# Editing a Minibinder Against a PTS Sugar Transporter Subunit

The target is PTS sugar transporter subunit IIBC from Schaalia, and the binder is a small protein of 63 residues.

Target sequence: MEKEIAQALVDGLGGASNIAEIESCMVRIRVEVHNPLKVNDDALRVGPVIALVRVDEVIQIVAGEASEELAAHMLQLCKAQEENLSSVTAPRHAS

Starting binder, the first reference: PSKAEEIEELQRRIERIFKSAGFNYEPGAKVEVEFLFPEGMSDDEKIRKLRKLLEDLEREAQQ

Folding the sequences together gives this model.
């Protein structure tokens, strides 16, 4: 169930290829994306998500107590996709 | 106050917190906040989630 929600969040953020970084911050999932125009707000209306905060390339998904677990699943999904695309080097910057 | 009015007030307070300079982004940055409750969620459940979120955000902002 959490994995299905995490997949929906990754998809709504424009897919793993659009995600540069994921981290949890208490009740929020902080995601840096490459192209914020690919982020579909309505697609993020899933599971425990109650709010979305957008600041430039940073998308914060407010999922409350589920945020840490969802962020971990989202990261796992992104790492799996990156391994399948290992022949293509993509920049990954966190800050 | 009605439940709808309480929800709106809670949302405004939460929005103000996210738009404050305390959340680690440049002052003057354009901050957009959208609430994404599922269709059919009861007002009581919305109030519970918003109160919890406000409490958590206020605690974080004090750090």
């Amino acid at each position: 169930m959490e994995k299905e929600i995490a997949q929906a969040l990754v998809d709504g953020l424009g897919g793993a290829s659009n995600i540069a970084e994921i981290e949890s911050c208490m009740v929020r999932i902080r995601v840096e994306v490459h192209n914020p125009l690919k982020v579909n707000d309505d697609a993020l209306r899933v599971g425990p998500v109650i709010a979305l905060v957008r600041v430039d390339e940073v998308i914060q998904i407010v999922a409350g107590e589920a945020s840490e677990e969802l962020a971990a699943h989202m990261l796992q999904l992104c790492k799996a996709q990156e391994e399948n695309l290992s022949s293509v080097t993509a920049p990954r910057h966190a800050s | 106050p009605s439940k709808a009015e309480e929800i709106e007030e809670l949302q405004r307070r939460i929005e103000r917190i996210f738009k404050s300079a305390g959340f680690n982004y440049e002052p003057g940055a354009k901050v957009e906040v959208e609430f994404l409750f599922p269709e059919g969620m009861s007002d009581d459940e919305k109030i519970r989630k918003l109160r919890k979120l406000l409490e958590d955000l206020e605690r974080e902002a004090q750090q």

Every structure and every change in binding described here is computed; none has been measured.

## Y25M/K30I/E32V

The predicted affinity conferred by Y25M/K30I/E32V about equals that of the reference. The reference stays as it is. Y25, in a binder loop, rests against the target's V55, and M25 loses that steady contact. Residue 30, in the same loop, only grazes the target's R54 and V55, as lysine or as isoleucine. E32 opens the binder's strand and pairs with R54 backbone to backbone. V32 keeps that pairing, presumably because it doesn't depend on the side chain.

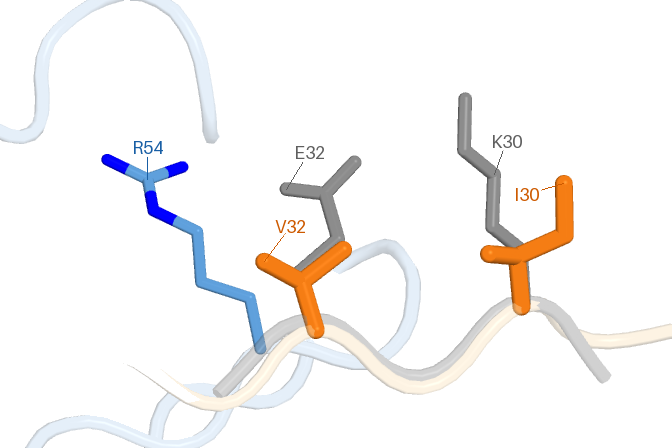
Close-up of E32V and K30I beside the target's R54, with the old side chains in gray, the new ones in orange and the target's residues in blue. The close-ups each come from a single predicted structure, whose polar contacts are dashed; some don't hold up in repeat predictions, and the text doesn't count them.

## E34L/P38Y/E60Y

Once E34L/P38Y/E60Y is in the sequence, predicted affinity will be about unchanged, so these edits are not carried forward. On the binder's strand, E34 sits near two target acids, D41 and D42. L34 removes that like charge, still touches D41 and keeps the backbone pairing with L52. In the second helix, E60 forms a salt bridge with the target's R28; Y60 gives it up but still covers M26. In the loop after the strand, Y38 grazes R45 and no longer reaches G47. Relief at 34 may offset the loss at 60, though the edits are not separated.

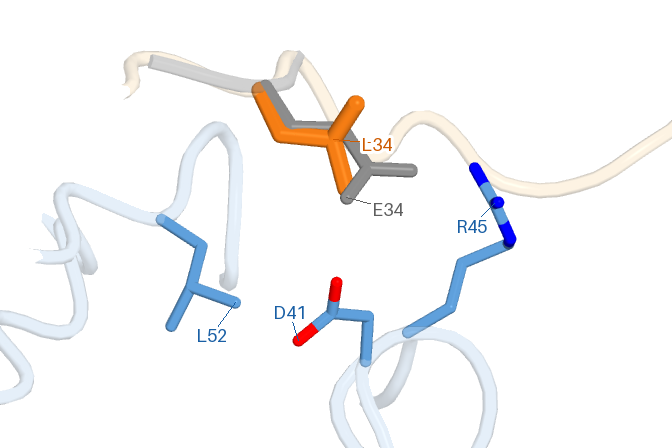
Close-up of E34L with the target's D41, R45 and L52.

## L36V/L53F/E60M

Should L36V/L53F/E60M be adopted, the target is expected to be held more weakly. The reference is retained. L36, just past the binder's strand, covers the target's L44, R45, A51 and L52. The shorter V36 reaches R45, V49 and I50 instead, while its backbone bond with I50 survives. In the second helix, F53 trades I50 for V27 and keeps V62. M60 touches C25 and M26 but cannot form the salt bridge with R28. F37's backbone also loses its hydrogen bond to R45. Lost cover at 36 and lost charge pairing at 60 could both contribute.

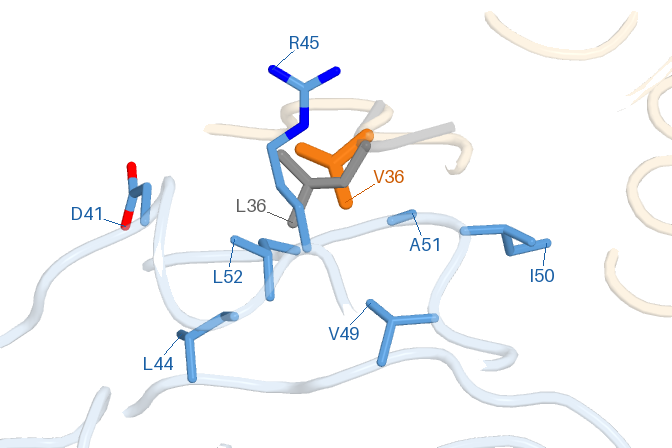
Close-up of L36V with the target's L44, R45, V49, I50, A51 and L52 among the residues drawn.

## E32I/V33I/L53V

It would seem that E32I/V33I/L53V leaves predicted affinity for the target about where it was. Nothing is carried forward. On the strand, I32 keeps the backbone pairing with the target's R54, and I33 stays against V53 just as V33 does. In the second helix, V53 holds I50 and V62 and adds V27, which the neighboring L57 now touches too. These are swaps of one nonpolar side chain for another, apart from E32I, whose backbone bond persists; little net change is a reasonable result.

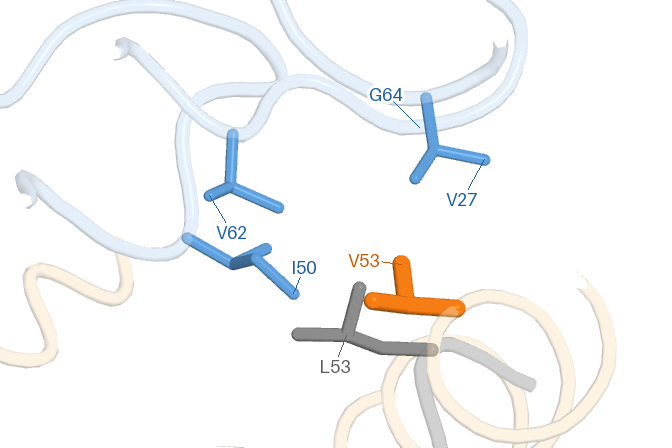
Close-up of L53V with the target's V27, I50, V62 and G64.

## F18M/F35N/L36D

Basically, F18M/F35N/L36D pushes predicted binding far downward, and the reference stands. In the reference, F18 on the first helix lies against the target's R28, V53 and V62, F35 on the strand covers A51, and L36 covers a largely nonpolar patch. The candidate's placement on the target is too uncertain to read new contacts from. A likely reason is that N35 and D36 bring polarity and charge to places where the target offers mainly nonpolar surface. How much F18M adds is unknown.

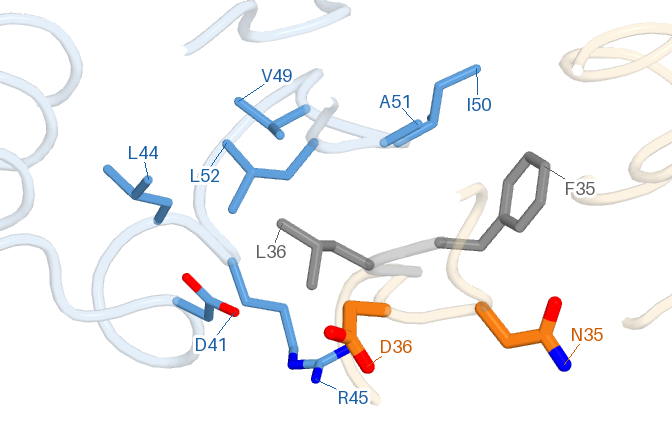
Close-up of L36D and F35N, laid onto the earlier design's pose, with the target's L44, R45, I50, A51 and L52 among the residues drawn.

## E26M/A29R/E34V

The predicted affinity conferred by E26M/A29R/E34V exceeds that of the reference. All three edits carry forward. In the loop before the strand, A29 only brushes V55, whereas R29 lies against V55 and forms a salt bridge with the target's D56. V34 takes E34's negative charge away from D41 and D42 and keeps the backbone pairing with L52. M26, like E26, has no steady contact. L36 loses its touch on L52. The new charge pair at 29 is a plausible source of the gain, but the candidate does not isolate it.

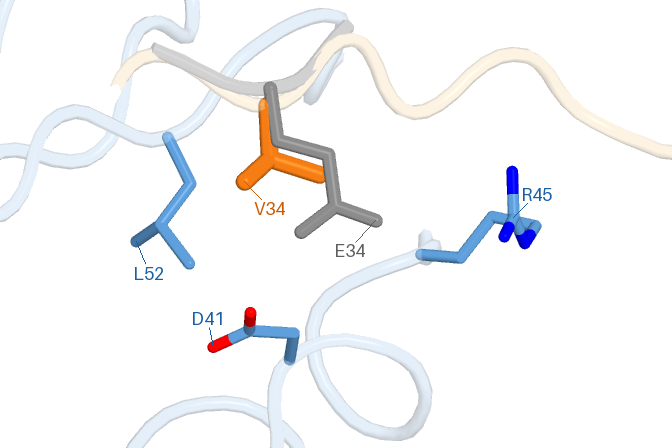
Close-up of E34V with the target's D41, R45 and L52.

## R29E/V33F/F35Y

Once R29E/V33F/F35Y is in the sequence, predicted affinity will be lower, so the reference keeps R29, V33 and F35. E29 still touches the target's V55, but its negative charge now faces D56, where R29 had a salt bridge. On the strand, F33 remains against V53 and Y35 remains against A51. V34 and L36 even gain contacts, with D41 and L52. The charge reversal at 29 is the clearest candidate for the cause.

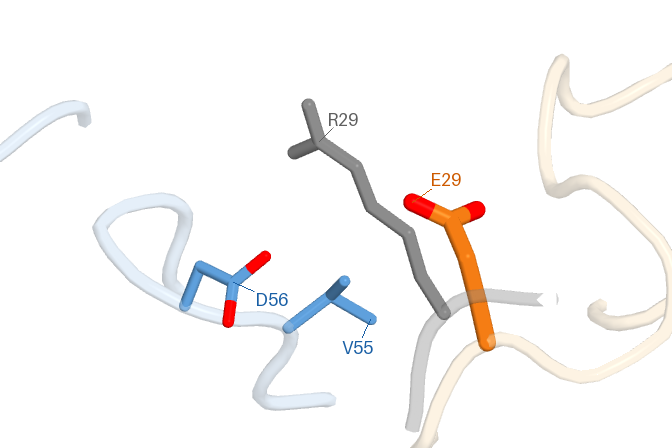
Close-up of R29E with the target's V55 and D56.

## K30L/L36A/F37S

Should K30L/L36A/F37S be adopted, the target is expected to be held more weakly. The reference does not change. L30 grazes the target's R54 and V55 as K30 does. A36 gives up L44, keeps R45, gains L52 and retains its backbone bond with I50. F37, in the loop after the strand, covers I50; S37 loses that contact, though its backbone still bonds to R45. P38 picks up V46. Serine is small and polar, so lost nonpolar cover at 37 may explain the drop.

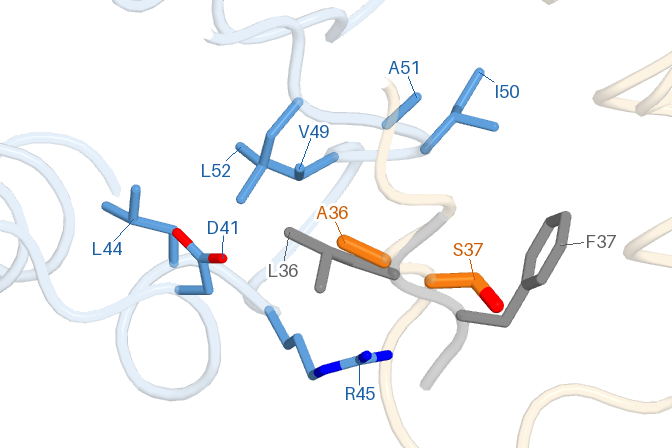
Close-up of L36A and F37S with the target's L44, R45, V49, I50, A51 and L52 among the residues drawn.

## Y25F/V31Q/L57F

It would seem that Y25F/V31Q/L57F leaves predicted affinity for the target lower. None of the edits is kept. F25 touches the target's R30 only lightly, where Y25 had no steady contact in this reference. In the same loop, Q31 holds V55 and adds V53. In the second helix, F57 settles against V27, which L57 only grazed. L36 and L53 gain contacts as well, with L52 and V27. The contacts grow while the prediction falls, so they do not explain the result.

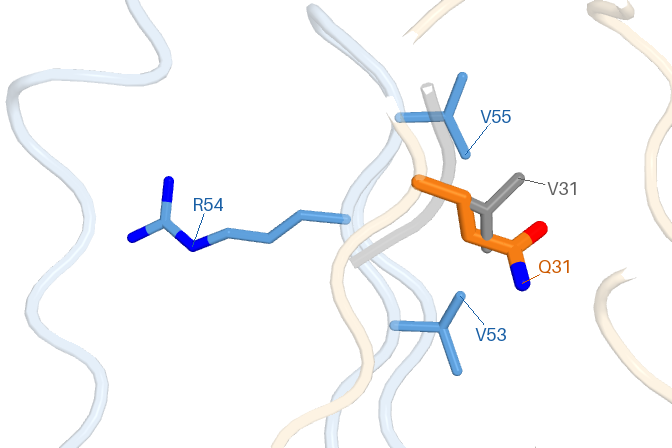
Close-up of V31Q with the target's V53, R54 and V55.

## K30D/V34E/K49M

Basically, K30D/V34E/K49M pushes predicted binding downward, and the reference remains. E34 returns a negative charge to the neighborhood of the target's D41 and D42, while the backbone pairing with L52 holds. D30 grazes R54 and V55 much as K30 does, and in the second helix M49 still rests on I50 as K49 does. The like charge at 34 probably contributes.

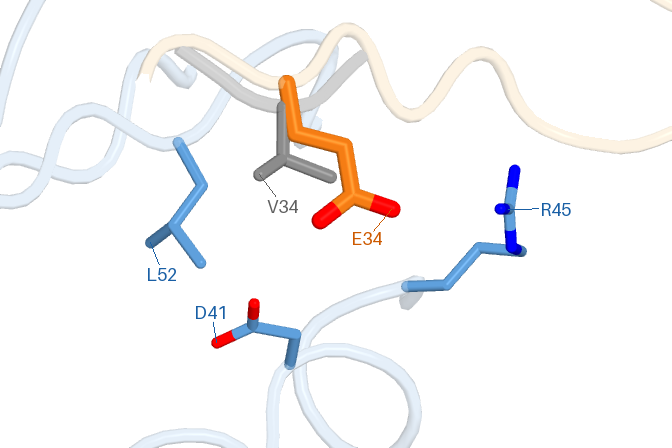
Close-up of V34E with the target's D41, R45 and L52.

## L36A/P38A/K49R

The predicted affinity conferred by L36A/P38A/K49R exceeds that of the reference. All three edits carry forward. A36 leaves the target's L44 and R45, touches L52 and keeps its backbone bond with I50. A38 grazes R45 but no longer G47. In the second helix, R49 lightly touches G47, P48 and I50, where K49 sat more firmly on I50. Side-chain contact is, if anything, thinner, so the contacts do not account for the gain.

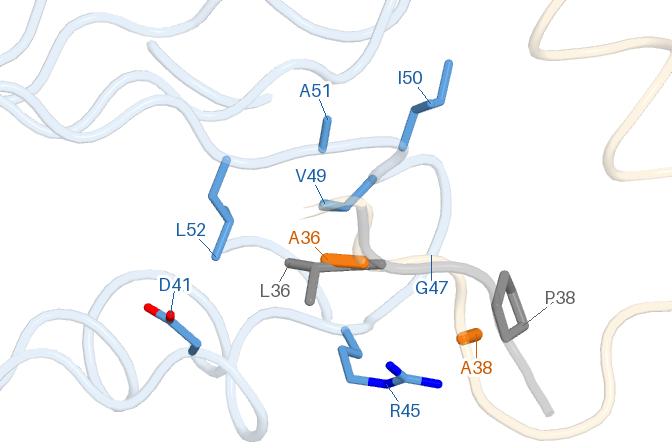
Close-up of L36A and P38A with the target's R45, G47, V49, I50, A51 and L52 among the residues drawn.

## F18L/F37E/E60Q

Once F18L/F37E/E60Q is in the sequence, predicted affinity will be lower. The reference is unchanged. On the first helix, L18 keeps the target's V53 and V62 but leaves R28. E37 still touches I50, and its backbone still bonds to R45. Q60 stays on M26 but, being neutral, cannot keep E60's salt bridge with R28. That lost pairing may matter, although K52 gains a contact with the target's E65.

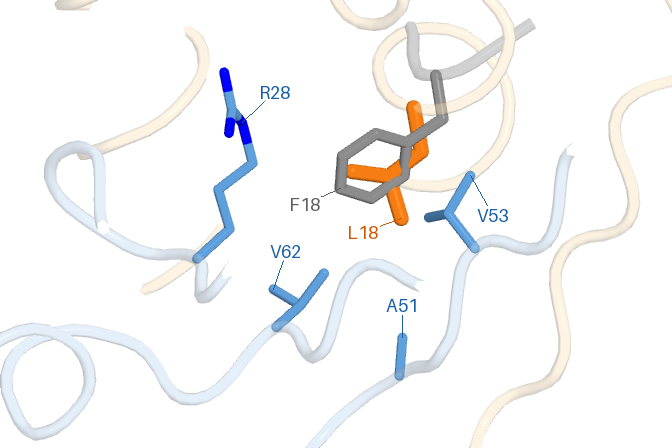
Close-up of F18L with the target's R28, A51, V53 and V62.

## I17L/Y25V/K30P

Should I17L/Y25V/K30P be adopted, the target is expected to be held more tightly. All three edits join the reference. V25 settles against the target's V55 and V58, where Y25 had no steady contact. P30 still only grazes R54 and V55, and residue 17, on the first helix, has no steady contact before or after. M26 now touches D56, while E32 comes near D41, a like charge. The nonpolar match at 25 is a plausible contributor.

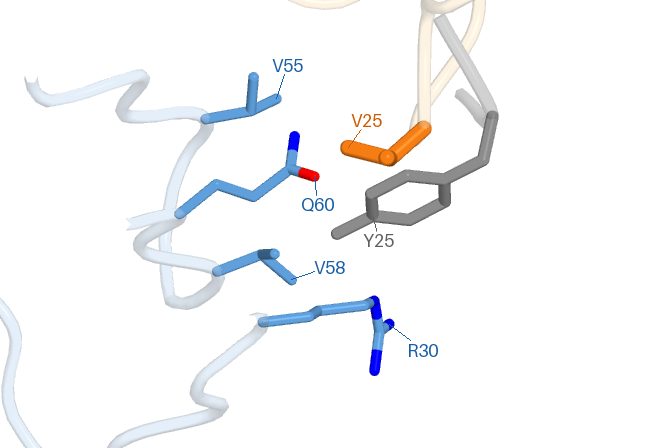
Close-up of Y25V with the target's R30, V55, V58 and Q60.

## E6I/A21L/V25E

It would seem that E6I/A21L/V25E leaves predicted affinity for the target lower. The reference keeps V25. E25 exchanges the target's V55 and V58 for a salt bridge with R30. Residues 6, on the first helix, and 21, in the loop after it, make no steady contact in either version. Elsewhere, F18 swaps R28 for A51, F23 gains V53 and a backbone hydrogen bond to Q60, and M26 loses D56. With gains and losses mixed, the contacts do not show which edit is responsible.

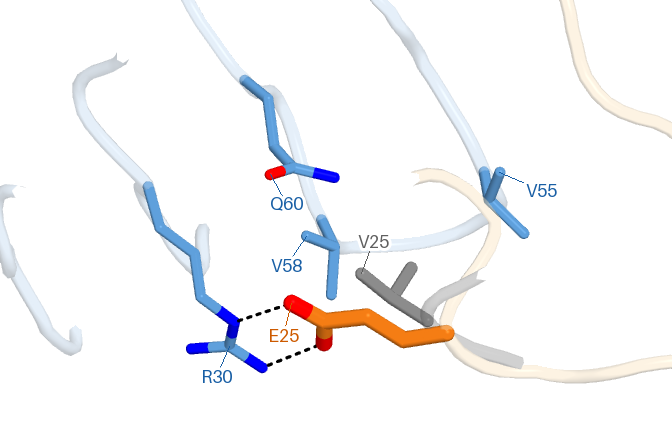
Close-up of V25E with the target's R30, V55, V58 and Q60.

## R29H/F35K/L53V

Basically, R29H/F35K/L53V pushes predicted binding far downward, and the reference stays. H29 keeps a hydrogen bond to the target's D56 but loses the salt bridge and the contact with V55. K35 leaves A51 and only brushes R45 and I50. V53 holds I50 and V62 as L53 does. K52 loses its salt bridge with E65, despite small gains at V34, A36 and A38. Putting a positive charge at 35, near R45 and in place of a nonpolar ring, is a likely part of the problem.

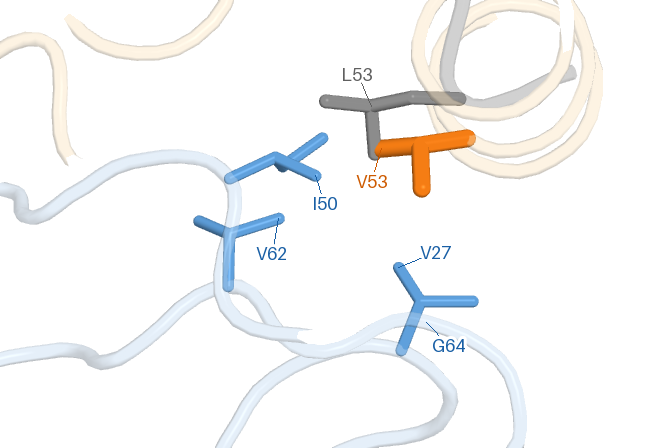
Close-up of L53V with the target's V27, I50, V62 and G64.

## F18L/G22A/V25E

The predicted affinity conferred by F18L/G22A/V25E exceeds that of the reference, and all three edits are kept. L18 holds the target's V53 and V62 without R28. E25 gives up V55 and V58 for a salt bridge with R30. A22, in the loop after the first helix, has no steady contact, as with G22, and M26 loses D56. The charge pair at 25 may help, but V25E also appears in a weaker candidate, so its partners evidently matter.

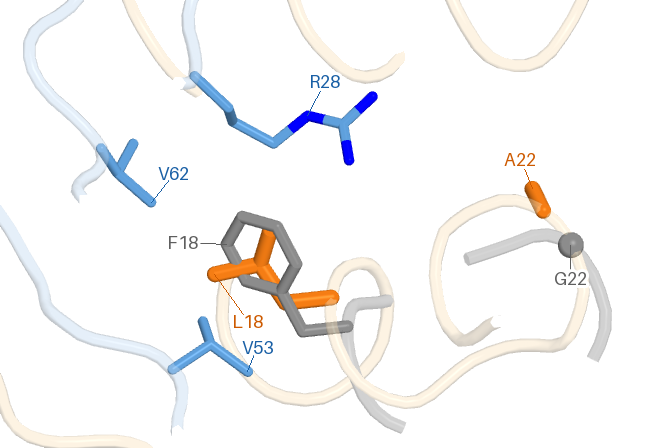
Close-up of F18L and G22A with the target's R28, V53 and V62.

This last candidate is the overall best, with predicted binding far stronger than the starting design's and a confidently modelled interface.

Final binder: PSKAEEIEELQRRIERLLKSAAFNEMPGRPVEVVFAFAEGMSDDEKIRRLRKLLEDLEREAQQ

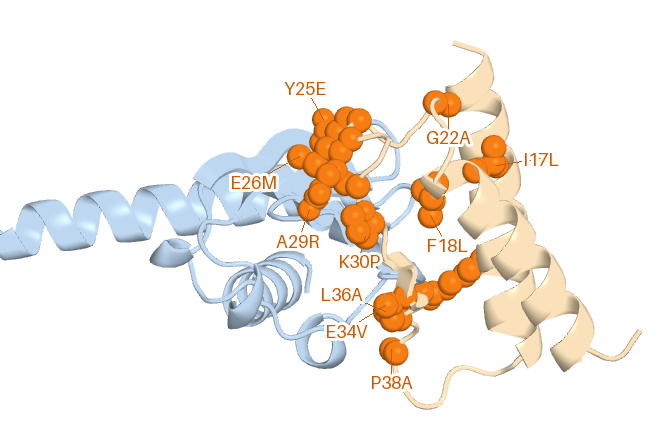
The whole final complex, with the target in pale blue, the binder in pale orange and the side chains that differ from the start as orange spheres.

## What this target wants from a binder

The predictions favor a nonpolar strand whose backbone pairs with the target's I50, L52 and R54, flanked by well-placed charges. Position 35 wants an aromatic, nonpolar side chain over A51: phenylalanine survives, and the candidates carrying asparagine or lysine there fall furthest. Position 37 also seems to favor phenylalanine, on I50, since serine and glutamate both appear only in weaker candidates. Position 34 suits a nonpolar residue, with valine in the best design; glutamate sits too near D41 and D42. Position 36 accepts alanine in the right company, while aspartate appears in one of the worst candidates.

Charge should answer charge. Arginine at 29 pairs with D56, and both replacements tried, glutamate and histidine, come with losses. Glutamate at 60 pairs with R28; its replacements never accompany a gain. Glutamate at 25 can pair with R30, but its effect depends on what surrounds it, and valine there also serves well.

In the helices, leucine at 18 and 53 covers V62 in the best design, joined by V53 at 18 and by V27 and I50 at 53. Leucine at 18 has mixed results, so it is a reasonable choice, not a rule. What to avoid is clearer: negative charge near D41 or D56, and polar or charged side chains on the nonpolar patch around I50 and A51. Because most edits came in groups, these remain leanings of the predictions, not proven causes.